The target is a polymerase nucleotidyl transferase domain-containing protein from Treponema.

Target sequence: MITEEIRQIAEKIKEALDPERIYLFGSYARNQETETSDYDFYVVVDEREEKSLVLSQQAYRAIREYRTTPCDIIVNSRSHFNERCKRQTLENTVVTEGVVMYER

Starting minibinder sequence: PPDGFLNEEEIVKEMAKMADKVREKMKKKAVKVAKDPKKAKKLIKENLKELKDLWLQLLKENGATLKDLDGLLKAEKKKMEEIIDDARHQ

Co-folded model of the target and the binder:
């Protein structure tokens, strides 16, 4: 279920990374969450010089004070996402089961 | 931070370099094991542990902690799974 907290977190990721798209995926996107479920976000960015690990850390920092539940945040480029979403990958699952929280 | 220690930005940049090196080394072995699920899982586990140990040592040397270490390790595990997947589909 998409809560106000989830929307606020997506907005903070948007502000921090200026991404092309943010997906919510995993148990909350499938409506199978429990009280111990983490939020799962996949963030698609344009091509950048910064390594994805650096971008992920920036996202974690931006949301730290706004979350009450642990978040897993994956950040990848548009080309990486598009190439992999056509195969049996996490990206394909994100496209088919995920909820688009933000799209530029 | 104190003189001679890395700040958080510098630490994360160094962590990314370490991750790149671990993944490049892993690629060399991935072709041999990619089609055996047990060996592939073992290779990922071993390389992720190596990376975690390197990151923890770097943090210790700089008197630092990183609250989101587990999340960053999960992201690197995903990249290692991509290496295996790519090797399997060559």
């Amino acid at each position: 279920m998409i809560t106000e907290e989830i929307r606020q977190i997506a907005e903070k990721i948007k502000e921090a990374l200026d991404p092309e798209r943010i997906y919510l995926f995993g148990s909350y996107a499938r409506n199978q969450e429990t009280e111990t479920s983490d939020y799962d976000f996949y963030v698609v960015v344009d091509e950048r010089e910064e390594k994805s690990l650096v971008l992920s850390q920036q996202a974690y920092r931006a949301i730290r004070e706004y979350r009450t539940t642990p978040c897993d945040i994956i950040v990848n480029s548009r080309s990486h996402f598009n190439e992999r979403c056509k195969r049996q990958t996490l990206e394909n699952t994100v496209v088919t089961e995920g909820v688009v929280m933000y799209e530029r | 931070p104190p003189d001679g220690f890395l700040n958080e930005e510098e630490i994360v940049k160094e962590m990314a370099k370490m991750a790149d090196k671990v993944r490049e080394k892993m690629k060399k072995k991935a072709v041999k094991v990619a089609k055996d699920p047990k060996k592939a899982k073992k290779l990922i586990k071993e390389n992720l542990k190596e990376l975690k140990d390197l990151w923890l040592q770097l943090l210790k040397e700089n008197g630092a902690t990183l609250k989101d270490l587990d999340g960053l390790l999960k992201a690197e595990k995903k990249k290692m799974e991509e290496i295996i997947d790519d090797a399997r589909h060559q």

All structures and binding outcomes here are computer predictions, not measurements.

The first trial, E8→W, replaces a glutamate in the binder's first helix that hydrogen-bonds to target Q57 and forms a salt bridge with target R61. Predicted affinity is lower, so the starting design stays. The tryptophan finds no steady partner, suggesting that bulk cannot replace these polar links.

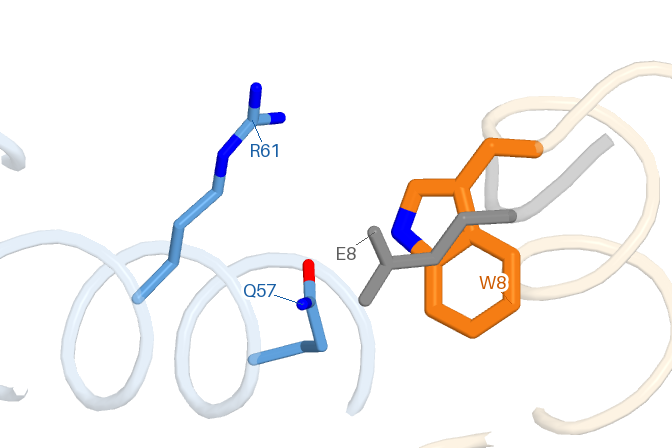
E8→W, with the old side chain in gray, the new one in orange, and target Q57 and R61 in blue. Only one of the repeated predictions is pictured each time, with dashes for its possible hydrogen bonds; a bond that most other predictions lack is treated as absent in the text.

D20→R/K79→R changes an aspartate paired with target K51 and a third-helix lysine hydrogen-bonded to target S52. Computed binding goes down sharply, and the binder has no reliable placement. Repulsion between binder R20 and target K51 is plausible, but either swap could be responsible.

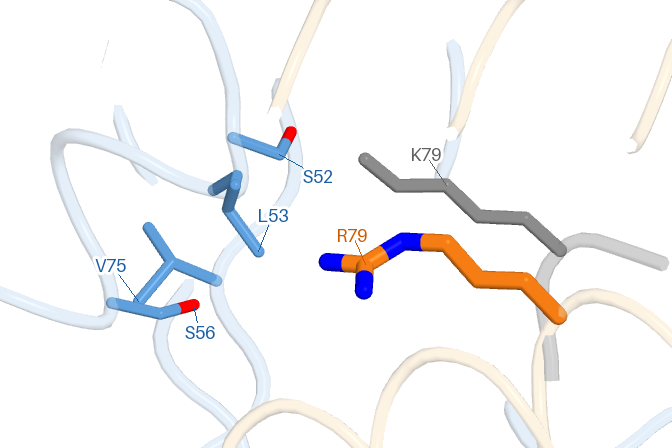
K79→R beside target S52, L53, S56 and V75.

K78→E reverses the charge of a third-helix residue that only grazes target L90. The variant is a much poorer predicted binder, with an uncertain position on the target. Losing so faint a contact hardly explains this, though the new carboxylate may be repelled by nearby target E91.

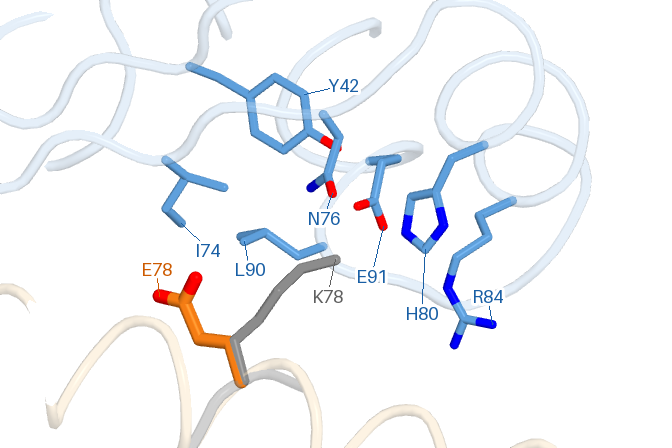
K78→E laid onto the earlier pose, with target I74, R84, L90 and E91.

K74→N/D86→Y alters two salt-bridging residues in the third helix: K74 pairs with target D38 and D72, and D86 with target R84 and R87. Predicted affinity is far lower. No dependable complex emerges, probably because complementary charge is lost, although the swaps' effects cannot be separated.

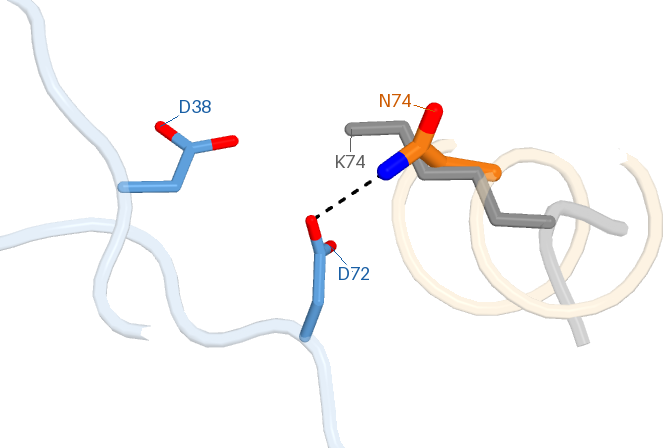
K74→N beside target D38 and D72.

In D68→Y/L72→A, the binder's loop aspartate lies against target Y60 and pairs with target R64, while its third-helix leucine nestles among target L53, S56, Q57 and Y60. This design is predicted to bind much more weakly. Its contacts are unresolved, but losing the charge pair, the hydrophobic packing or both could account for the drop.

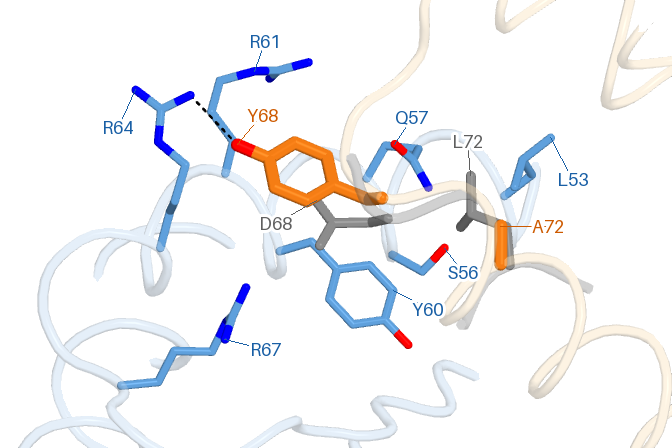
D68→Y/L72→A with target L53, S56, Q57, Y60 and R64.

L72→N changes only the leucine lodged against that target helix. Computed binding goes down steeply, leaving no clear docking arrangement. Asparagine is not much smaller than leucine but is polar, so the site appears to need a hydrophobic surface.

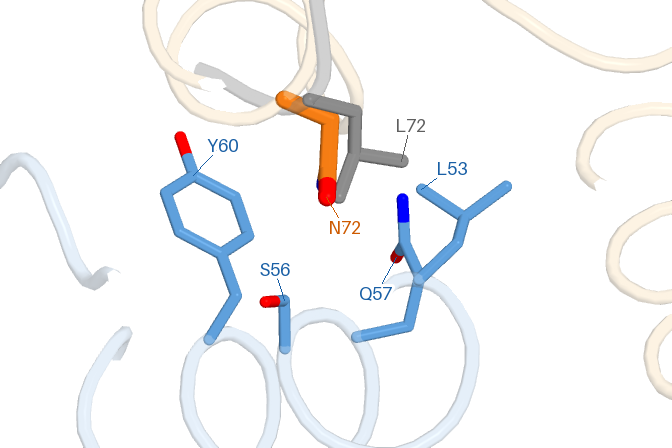
L72→N among target L53, S56, Q57 and Y60.

E82→W replaces a third-helix glutamate that hydrogen-bonds to target H80, packs and pairs with target R84, and sits near the like charge of target E91. The result is a poorer predicted binder that cannot be placed with confidence. The acid's favorable interactions apparently outweigh any repulsion, or tryptophan may simply be too large.

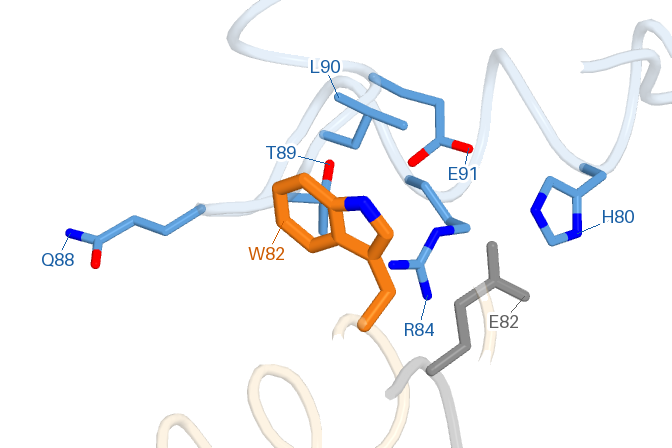
E82→W near target H80, R84, L90 and E91.

M15→L/A16→Y changes neighbors in the first helix, where M15 brushes target L53 and A16 rests against target K51 and L53. Predicted affinity is much lower, and the binding mode is left undefined. Tyrosine may crowd a space suited to alanine, though the leucine could also contribute.

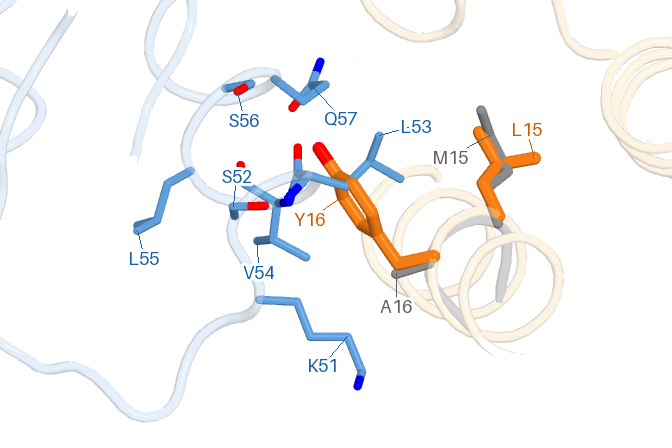
M15→L/A16→Y laid onto the earlier pose, with target K51, L53 and V54.

L72→A, now alone, shortens the leucine touching target L53, S56, Q57 and Y60. The variant is predicted to bind far more weakly and has no settled pose. This swap is thus damaging even without D68→Y. Since both alanine and asparagine fare badly, the site seems to require size and hydrophobicity together.

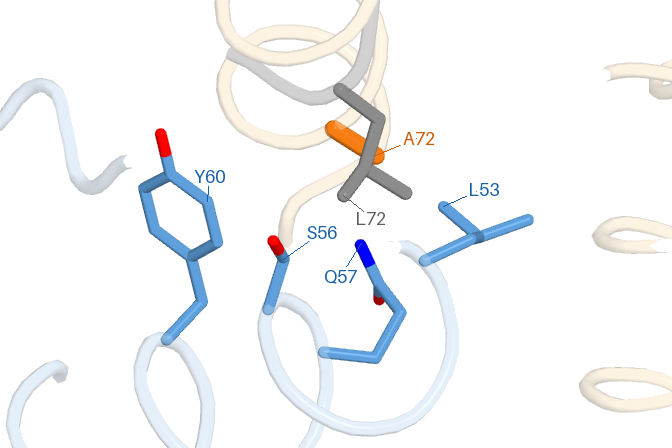
L72→A among target L53, S56, Q57 and Y60.

G71→R adds a long, charged side chain where the binder's glycine just reaches target Y60. Computed binding goes down, so the starting design is still the best design so far. No trustworthy pose shows why, but there may be too little room for arginine.

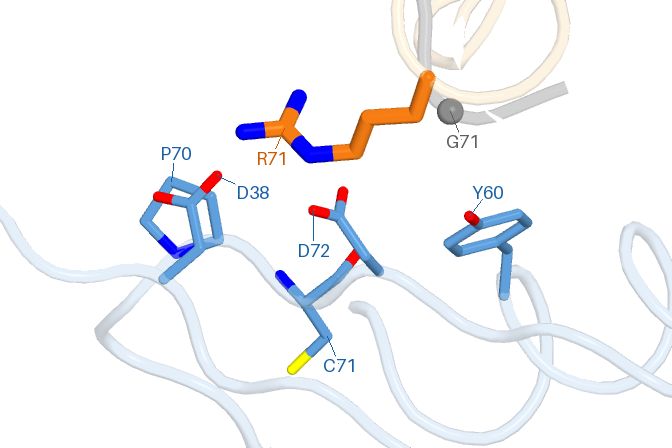
G71→R near target D38, Y60 and D72.

E76→M replaces a third-helix glutamate lying against target L53. Predicted affinity is much higher, and this becomes the best design so far. Methionine touches the same leucine, while binder K79 moves its hydrogen bond from target S52 to target N76. In this setting a nonpolar side chain may cover the leucine better, though the contacts do not fully explain so large a gain.

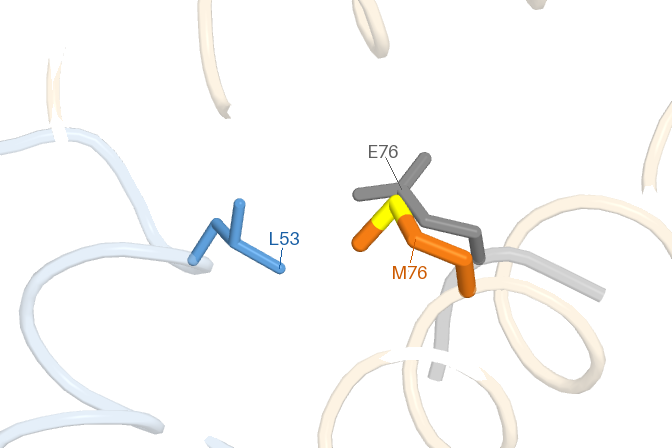
E76→M against target L53.

With binder M76 carried forward, E82→D shortens the acid that hydrogen-bonds to target H80 and lies against target R84, near target E91. Computed binding is about the same, and the swap is not kept. Aspartate trades the hydrogen bond for a salt bridge to target R84, and binder K79 regains its bond to target S52. Preserving the negative charge may be enough here.

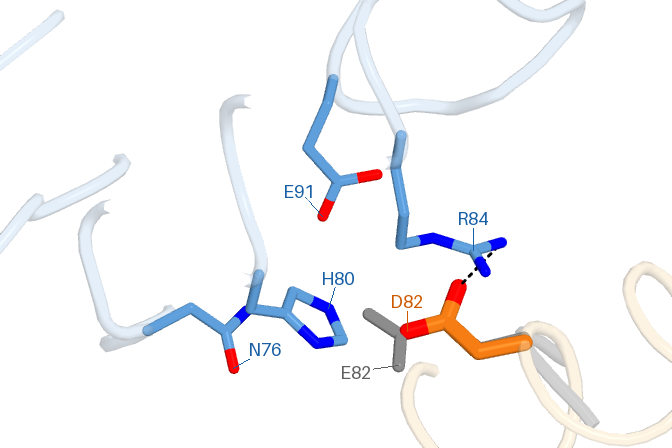
E82→D with target N76, H80, R84 and E91.

A75→H/K78→Y changes two third-helix residues: an alanine with no steady target contact and a lysine that now rests on target I74. The pair gives a better predicted binder, which becomes the best design so far. Binder H75 hydrogen-bonds to target S52 and fits against target S52, L53 and S56, while binder Y78 spans target I74 and L90. Elsewhere, binder E8 loses its hydrogen bond to target Q57, and binder K67 no longer sits near the like-charged target R64. The rings probably help by covering more surface, but neither can be credited alone.

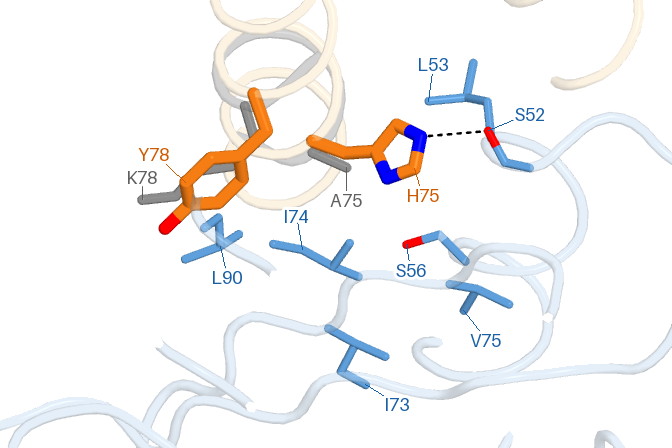
A75→H/K78→Y with target S52, L53, S56, I74 and L90.

M80→F, made on that design, alters a third-helix residue with no lasting target contact. Predicted affinity is essentially unchanged, so methionine stays. Phenylalanine does not engage the target either, which likely explains the indifference.

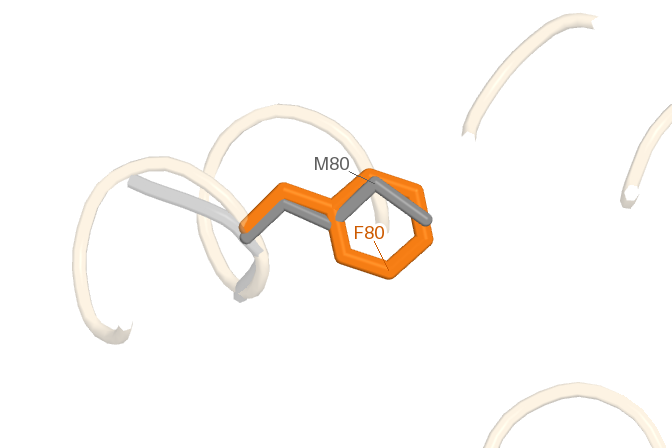
M80→F, with no target residue close enough to be drawn.

P1→N replaces the binder's first residue, a loop proline with no steady target partner. Computed binding holds level, and the swap is dropped. Asparagine also stays out of the interface, and added packing between binder D20 and target K51 seems to count for little.

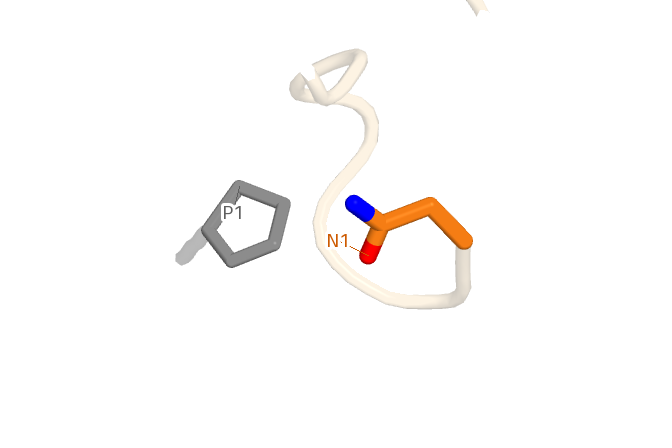
P1→N, with the old binder laid onto the new pose and no target residue near enough to show.

M76→E returns the methionine lying against target L53 to glutamate, now with binder H75 and Y78 present. This design is predicted to bind more tightly, and the swap is kept. Glutamate maintains the leucine contact, and binder K79 shifts its hydrogen bond from target N76 back to target S52. The contacts leave the reversed preference unexplained. Perhaps binder H75 now covers enough of target L53 to remove methionine's advantage.

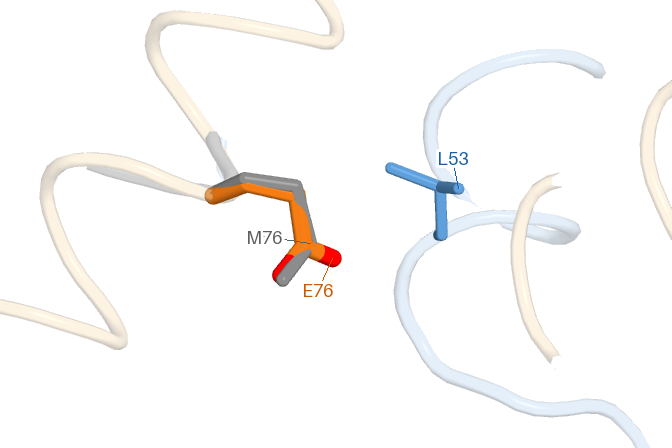
M76→E against target L53.

That design is the best overall, a far better predicted binder than the start, from which it differs only by A75→H/K78→Y.

Final sequence: PPDGFLNEEEIVKEMAKMADKVREKMKKKAVKVAKDPKKAKKLIKENLKELKDLWLQLLKENGATLKDLDGLLKHEKYKMEEIIDDARHQ

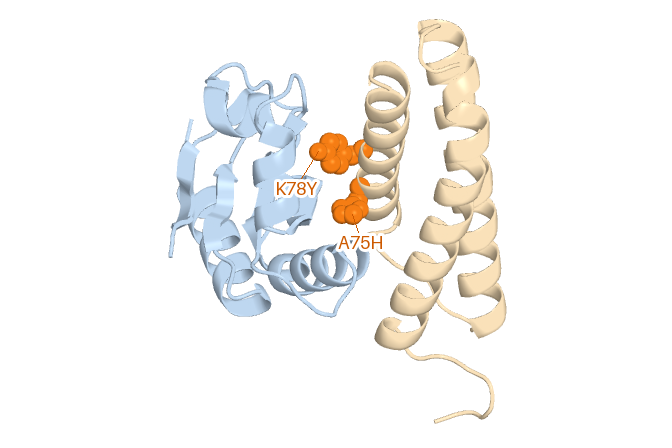
The final complex, with the target in pale blue, the binder in pale orange, and the changed side chains H75 and Y78 as orange spheres.

The predictions favor a binder that packs closely around the target helix bearing L53, S56, Q57 and Y60. Binder position 72 appears to need a sizable hydrophobic side chain such as leucine, with binder V12, A16 and W55 adding contacts nearby. Rings at binder positions 75 and 78 are favored as a pair: histidine covers target S52 and L53, while tyrosine covers target I74 and L90 and hydrogen-bonds to target E91. With those rings present, binder position 76 favors glutamate over methionine.

Around this core, the predictions favor matched charges: binder acids at 8 and 68 facing the target's helix arginines, at 20 facing target K51, and at 82 and 86 facing the target's R84/R87 patch, plus a lysine at 74 facing target D38 and D72. Among these, only positions 8 and 82 are tested singly. The changes to avoid in the binder are a small or polar residue at 72, glutamate at 78, arginine at 71, and bulky aromatics in place of the salt-bridging acids.